The target is a DUF3037 domain-containing protein from Bacteroidota.

Target sequence: MPEKTLYEYAVVRLVPRVEREEFINVGVALYCRKNRFANVLFHIDETRAHLLCPDVDLEMIRKHLESFVKICVGDKDGGKLATLDLTERFRWLTANRSTVIQCSPVHPGLCNDPAVTLQLLFEKLVL

Starting antibody Fv, numbered sequentially along each chain: VH: QVQLQESGPGLVKPSETLSLTCTVSGFSVSDNFLHWVRQAPGKGLEWLGVIRPDGNTYYNTPFTSRLTISVDTSKNQFSLKLSSVTAADTAVYYCARSEAGGLAHWGQGTLVTVSS VL: EIVLTQSPDFQSVTPKEKVTITCRASQSVSQFLHWYQQKPDQSPKLLIKHIFQSVSGIPSRFSGSGSGTDFTLTINSLEAEDAATYYCQQSLRGLYTFGQGTKLEIK

Predicted complex (target, then binder):
């Protein structure tokens, strides 16, 4: 019997005007230490983003999210942050910030397969 | 060790229902995204549909009226039924399991010929 | 809904050459673009997931790049065993599609 393992996730938010605290969900980051798993899935609904902020620079935001993914997975093109260990990368990415890309609080759960769980959470919370 | 294997009749008559079973091991059919994909001789890959961990199905648009994908958790199998087949449905049929959208595990495929 | 168009349809290649195959989506698929290799009489094999992410057991000569609608699979030093048909596939929103395929043959 495979045992369920502990995972942690955070919702990735686009906050075009930080002072207004209005946001849309654009991704999910998930981390599972036992499985040595960390990944981020993202998608920007451009219509909703423009409704919040007509002048939002979606190409800049997309590039930031691509860097977010590269750091999370430890890709060689993710710079110095991507060379940190798995736990440090996830903690860095989900740290509280007052920036245009923010994360929700981290939420724990139990899963059989973190990749399946990440896909289900992404579909539920972002799509 | 993750494995998938297709089984079913290799010959089906026109207008009848094509029925295939995928037997899996190394994972549970109830906890995974499970797909059917086909490939007509000399042609490319065509995605047919998926059954999801919550039991819901998505079917490729041309097949929504003819295709049923279901699971049998007691046998750890999932199945495909394609009704009202024609010669255009002749293909190699694959079952597969996805991981975050990538089809990481495939069966070996089974040829189904639709002929009188 | 989302159509994936590959280029070229066919390419005759020499070992040791760098080969690129492109995939263009009719609308953005974000990061949900994957690449497969299929040799004659075999099942497809996942090569690259989520644009650029490596898959265990796949030689490092295979790499992926791109974003949004335009994606590239690169084979940096072609081996004779790489003669195969290559497919891109998208998985945004749970409805999957494949590109039409690109066949590589050894010259």
């Amino acid at each position: 019997m495979p045992e369920k393992t502990l995972y942690e996730y955070a919702v990735v938010r686009l906050v075009p005007r930080v002072e207004r605290e209005e946001f849309i969900n654009v991704g999910v980051a998930l981390y599972c230490r036992k499985n040595r798993f960390a990944n981020v899935l993202f998608h920007i609904d451009e219509t909703r983003a423009h409704l919040l902020c007509p002048d939002v620079d979606l190409e800049m935001i997309r590039k930031h999210l691509e860097s977010f993914v590269k750091i999370c997975v430890g890709d060689k093109d993710g710079g110095k942050l991507a060379t940190l260990d798995l736990t440090e990368r996830f903690r860095w990415l989900t740290a509280n910030r007052s920036t245009v890309i923010q994360c929700s609080p981290v939420h724990p759960g139990l899963c059989n397969d973190p990749a399946v769980t990440l896909q289900l959470l992404f579909e539920k919370l972002v799509l | 060790q993750v494995q998938l294997q297709e089984s079913g009749p290799g010959l089906v008559k026109p207008s009848e229902t094509l029925s295939l079973t995928c037997t899996v091991s190394g994972f549970s059919v109830s906890d995974n995204f499970l797909h059917w994909v086909r490939q007509a001789p000399g042609k490319g890959l065509e995605w047919l549909g998926v059954i999801r961990p919550d039991g819901n199905t998505y079917y490729n648009t041309p097949f929504t009226s003819r295709l049923t994908i279901s699971v049998d958790t007691s046998k750890n199998q999932f199945s495909l039924k394609l009704s009202s087949v024609t010669a255009a449905d002749t293909a190699v049929y694959y079952c597969a399991r996805s991981e975050a959208g990538g089809l990481a595990h495939w069966g070996q495929g089974t040829l189904v010929t639709v002929s009188s | 809904e989302i159509v994936l168009t590959q280029s070229p349809d066919f390419q005759s290649v020499t070992p040791k050459e760098k080969v690129t195959i492109t995939c263009r989506a009719s609308q953005s698929v974000s990061q949900f673009l994957h690449w497969y290799q299929q040799k004659p009489d075999q099942s497809p094999k996942l090569l690259i997931k989520h644009i650029f992410q490596s898959v265990s057991g796949i030689p490092s000569r295979f790499s992926g790049s791109g974003s949004g609608t335009d994606f590239t699979l690169t084979i940096n030093s072609l081996e004779a065993e790489d003669a195969a048909t290559y497919y891109c596939q998208q998985s945004l929103r749970g409805l999957y599609t494949f590109g039409q395929g690109t066949k590589l043959e050894i010259k």

Every structure and every effect on binding described here is a computer prediction, not a measurement.

## Design 1: Arginine at heavy 33

Heavy F33->R ranks far worse than the starting design, our first baseline. In CDR-H1, the phenylalanine rests against target V116, Q119 and L120. Arginine keeps Q119 and adds a salt bridge to target E123, but leaves both hydrophobic residues. Heavy P53 also loses target L120, and heavy A100 loses its backbone hydrogen bond to target Q119. A charge pair seems a poor trade for covering this greasy stretch of helix.

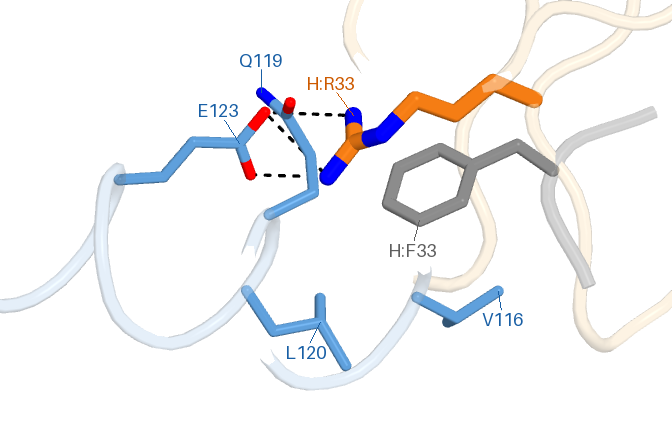
Heavy F33->R, with the old side chain in gray, the new one in orange, and target V116, Q119, L120 and E123 in blue. These views use one predicted model apiece and draw its polar contacts as dashes; some don't hold up in repeat predictions, and the text doesn't count them.

## Design 2: A change on each chain

Heavy Y58->K + light Q31->N ranks better and becomes the baseline. Heavy 58, in CDR-H2, has no stable target contact before or after. In CDR-L1, Q31 hydrogen-bonds to the backbone of target V40 and F42 and lies against L41 and F42. The shorter asparagine keeps the V40 bond and the F42 packing, while light S30 now nestles against target H43. These contacts offer no clear explanation, and neither change can take the credit alone.

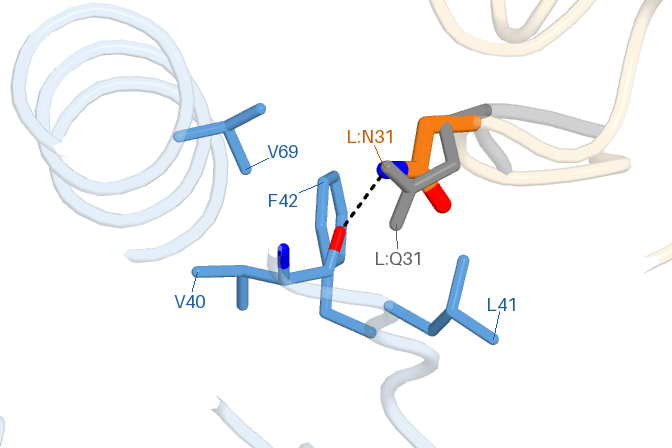
Light Q31->N beside target V40, L41, F42 and V69.

## Design 3: Lysine at heavy 52

With heavy R52->K, the antibody ranks better, and the change is carried forward. Both residues form a salt bridge from CDR-H2 to target E123. Lysine may fit the space more easily, but the contacts do not distinguish them.

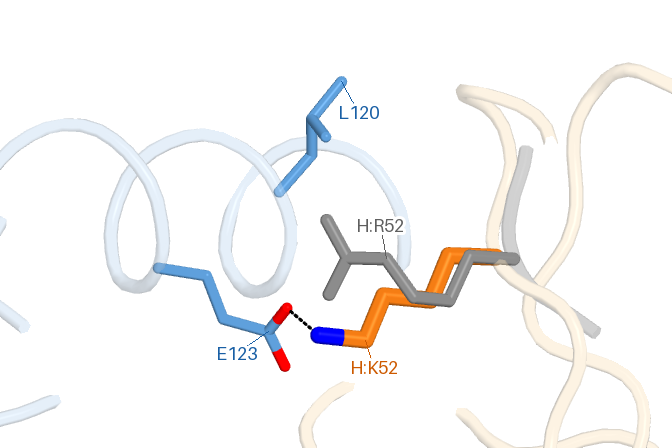
Heavy R52->K with target L120 and E123.

## Design 4: Tyrosine at heavy 32

Heavy N32->Y ranks better and joins the baseline. The CDR-H1 asparagine only grazes target V116, whereas tyrosine lies against V116 and D113 and hydrogen-bonds to D113. Heavy R97 loses its salt bridge to that aspartate, so the ring's broader contact appears to be worth more than the charge pair.

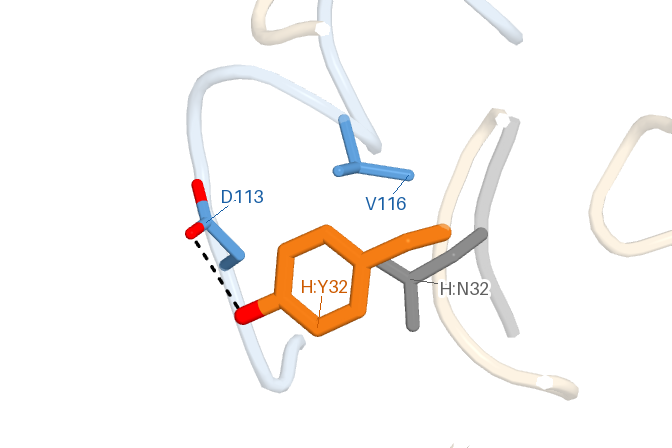
Heavy N32->Y with target D113 and V116.

## Design 5: Glutamate at heavy 31

Heavy D31->E ranks about the same as the baseline, so D31 stays. Either acid hydrogen-bonds from CDR-H1 to N112 in a target loop. The longer glutamate also leans on N112, to no evident benefit.

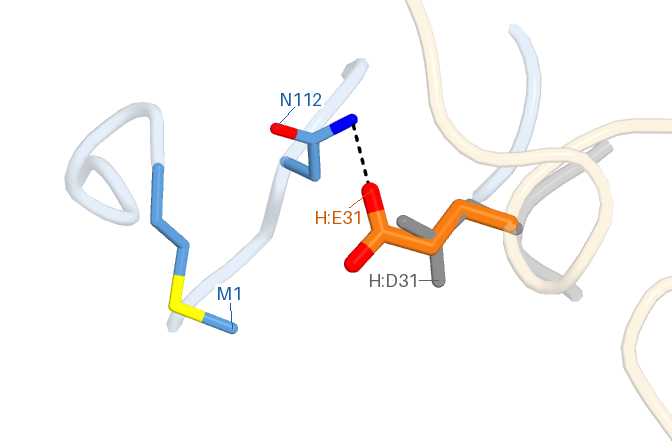
Heavy D31->E near target M1 and N112.

## Design 6: Valine at light 52

Light F52->V ranks far worse and is dropped. The CDR-L2 phenylalanine spreads across V69, K70 and V73 on a target helix and reaches D75 in the adjoining loop. Valine makes no lasting contact. It is hydrophobic too, but presumably too short to reach this surface.

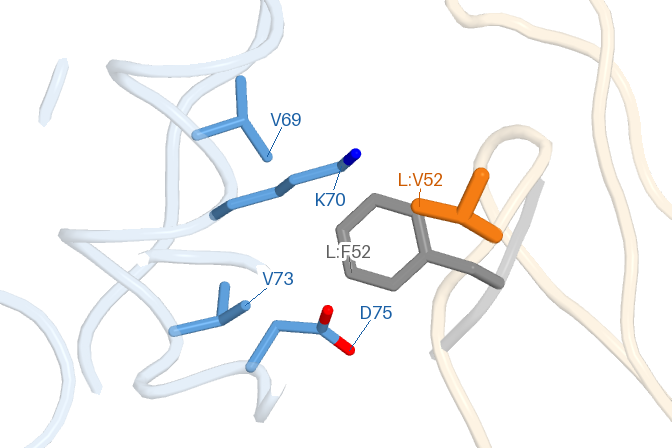
Light F52->V with target V69, K70, V73 and D75.

## Design 7: Phenylalanine at heavy 32

Heavy Y32->F leaves the ranking essentially unchanged, and the baseline keeps tyrosine. Removing the hydroxyl removes the hydrogen bond to target D113, but the ring still sits against D113 and V116. This suggests that the gain in design 4 comes mainly from packing.

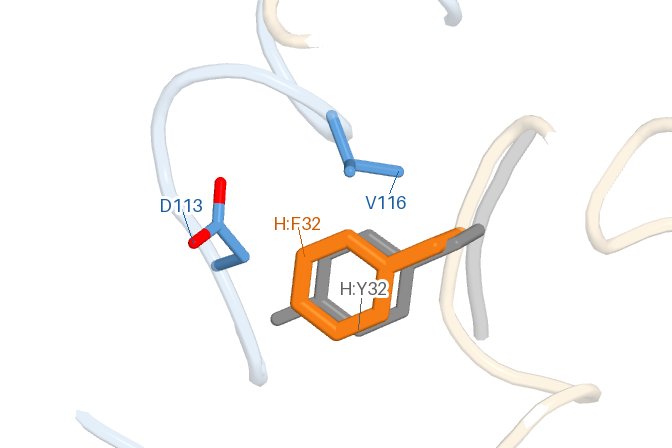
Heavy Y32->F beside target D113 and V116.

## Design 8: Heavy 32 and light 31

The combination heavy Y32->N + light N31->D ranks far worse, and neither change is kept. The first undoes design 4, giving up the ring's contacts and restoring the salt bridge between heavy R97 and target D113. Light D31 still touches target F42 but lacks the backbone bonds to V40 and F42, both of which N31 makes in the current baseline. Light S30 also loses its bond to the target F42 backbone and light F52 slips off target V73, though heavy A100 picks up target L41.

Losing the tyrosine probably explains part of the drop. Aspartate may add to it because, unlike an amide, its charged side chain cannot donate a hydrogen bond to a backbone carbonyl.

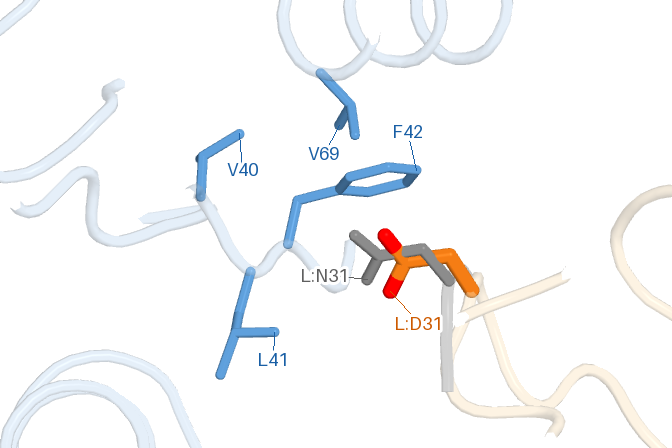
Light N31->D with target V40, L41, F42 and V69.

## Design 9: Lysine at light 52

With light F52->K, the design ranks far worse, so phenylalanine remains. Lysine holds none of the ring's contacts with target V69, K70, V73 and D75. The antibody also shifts on the target, and light S30 loses its packing against target F42 and H43 and its bond to the F42 backbone. Taken with valine, this suggests that the site needs a broad hydrophobic face, which length alone cannot supply.

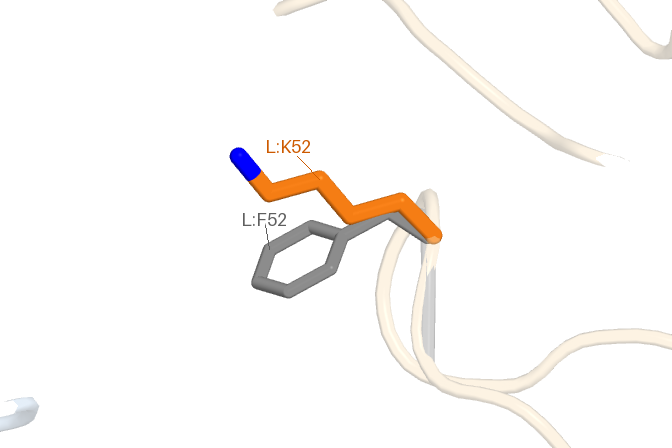
Light F52->K, with the old antibody laid onto the new pose.

## Design 10: Phenylalanine at heavy 53

Heavy P53->F ranks worse and is set aside. Proline touches target L120, while phenylalanine touches both L120 and V116, so the contacts do not explain the decline. Proline may help shape CDR-H2, or the ring may crowd a patch already occupied by heavy Y32 and F33.

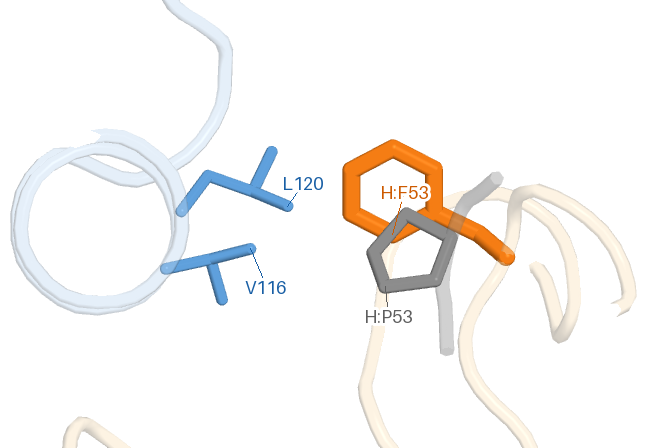
Heavy P53->F near target V116 and L120.

## Design 11: Lysine at heavy 97

Heavy R97->K ranks roughly level with the baseline, which keeps arginine. With heavy Y32 in place, this CDR-H3 arginine only brushes target D113, and lysine has no steady partner on the target. There seems to be little left to lose here.

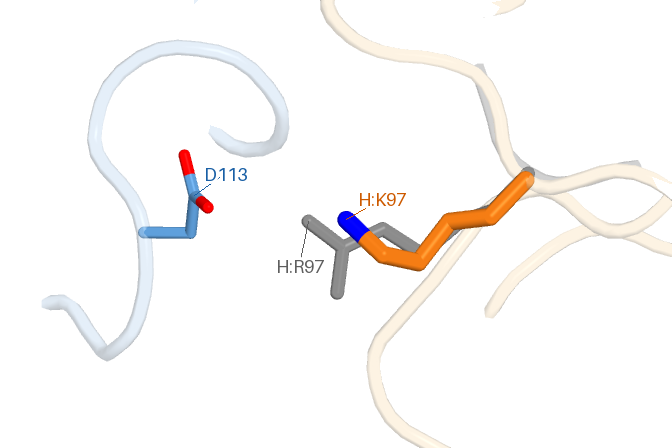
Heavy R97->K with target D113.

## Design 12: Glutamine at light 93

Light R93->Q makes no real difference to the ranking and is not adopted. The CDR-L3 arginine hydrogen-bonds to target H43 and lies against L127, the target's last residue. Glutamine keeps only the L127 contact, suggesting that the hydrogen bond is dispensable.

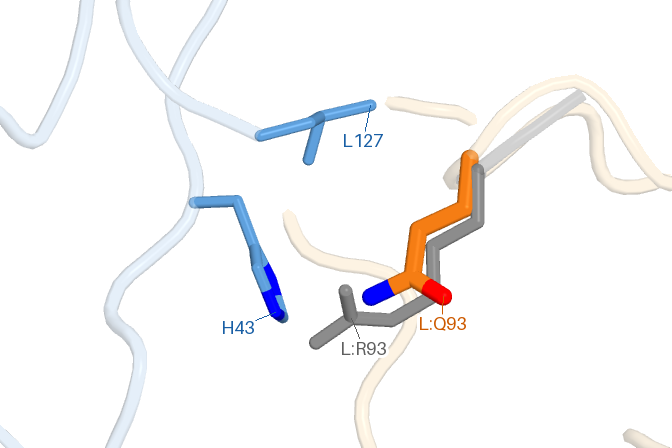
Light R93->Q beside target H43 and L127.

## Design 13: Heavy 33 and light 28

Heavy F33->K + light S28->Y ranks far worse, leaving the baseline as it is. Lysine abandons the packing against target V116, Q119 and L120 for a salt bridge to E123, while heavy K52 loses its own bridge to that glutamate. Heavy P53 comes off target L120, and light N31 loses its bond to the target F42 backbone. In CDR-L1, S28 scarcely reaches target H43 and R62, whereas tyrosine presses against both and hydrogen-bonds to R62.

The resemblance to design 1 points toward the loss of heavy F33, although the two changes are not tested separately.

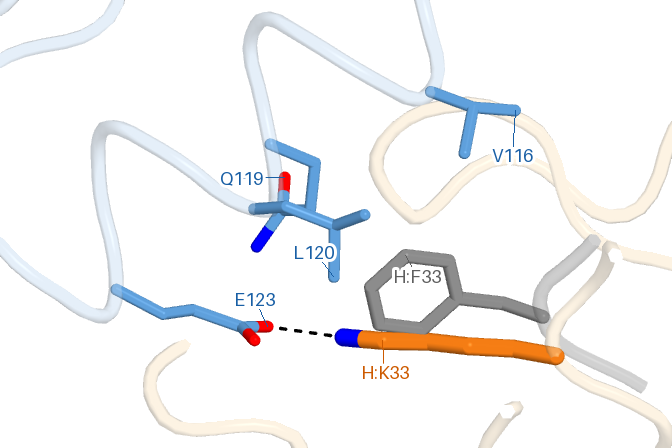
Heavy F33->K with target V116, Q119, L120 and E123.

## Design 14: Leucine at light 53

The light Q53->L design ranks worse, so glutamine stays. From CDR-L2, its amide hydrogen-bonds to N39 on a target strand. Leucine cannot make that bond and settles against target V73 instead. That is apparently a poor exchange, perhaps because light F52 already covers V73.

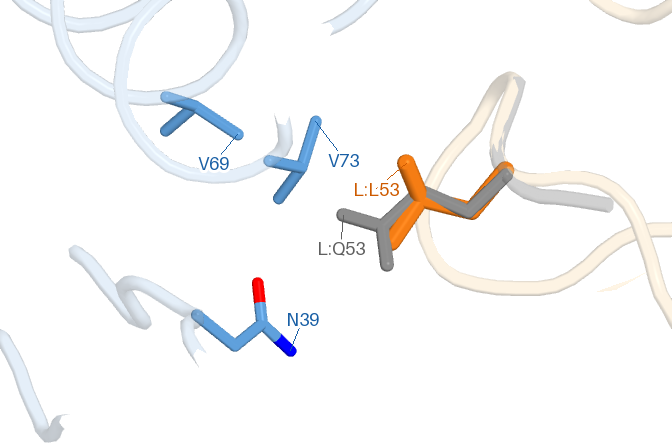
Light Q53->L near target N39, V69 and V73.

## Design 15: Swapping basic residues

Heavy K52->R + light R93->K ranks about the same, and the baseline stands. Heavy R52 keeps the salt bridge to target E123. Light K93, like glutamine before it, retains target L127 but loses the H43 bond. Reversing design 3 might be expected to cost something, and the contacts do not show why this pair breaks even, so the preference for lysine at heavy 52 deserves some caution.

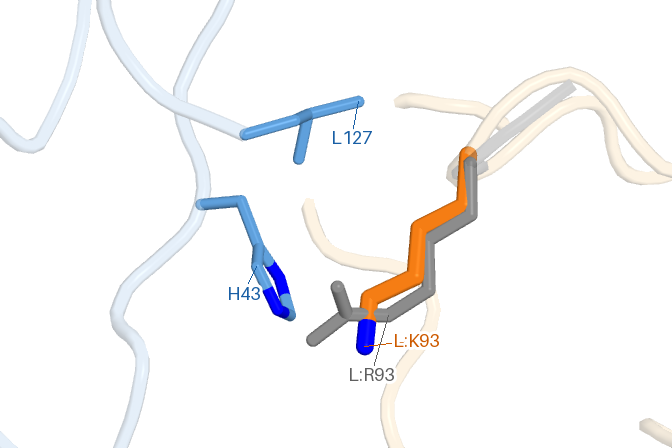
Light R93->K with target H43 and L127.

## What the predictions favor

The best overall is design 4, which carries heavy N32->Y + heavy R52->K + heavy Y58->K + light Q31->N. It ranks far better than the start, and its interface is predicted with confidence.

Final sequence: VH: QVQLQESGPGLVKPSETLSLTCTVSGFSVSDYFLHWVRQAPGKGLEWLGVIKPDGNTKYNTPFTSRLTISVDTSKNQFSLKLSSVTAADTAVYYCARSEAGGLAHWGQGTLVTVSS VL: EIVLTQSPDFQSVTPKEKVTITCRASQSVSNFLHWYQQKPDQSPKLLIKHIFQSVSGIPSRFSGSGSGTDFTLTINSLEAEDAATYYCQQSLRGLYTFGQGTKLEIK

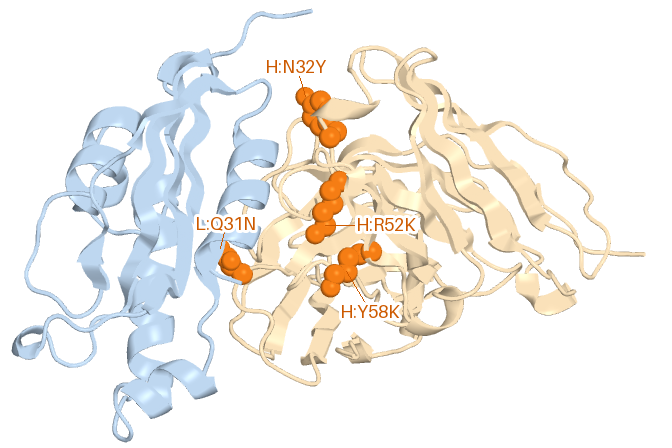
The final complex, with the target in pale blue, the antibody in pale orange and the side chains that differ from the start as orange spheres.

Above all, the predictions favor aromatic rings on two helical patches. Heavy F33 covers target V116, Q119 and L120, supported by proline at heavy 53 and by tyrosine or phenylalanine at heavy 32. Light F52 covers the second patch, around target V69, K70 and V73.

Around those rings, they favor a positive residue at heavy 52 facing target E123, an amide at light 31 for the backbone of target V40 and F42, and glutamine at light 53 for target N39. Heavy 31, heavy 97 and light 93 tolerate the polar replacements tried. Light S30, F32 and L92 also touch the target but are never varied, so their preferences are unknown.

For predicted binding, avoid charged replacements at heavy 33, short or charged ones at light 52, a bulky ring at heavy 53, leucine at light 53 and probably an acid at light 31. On this target, a new contact is worth adding only after checking what it displaces.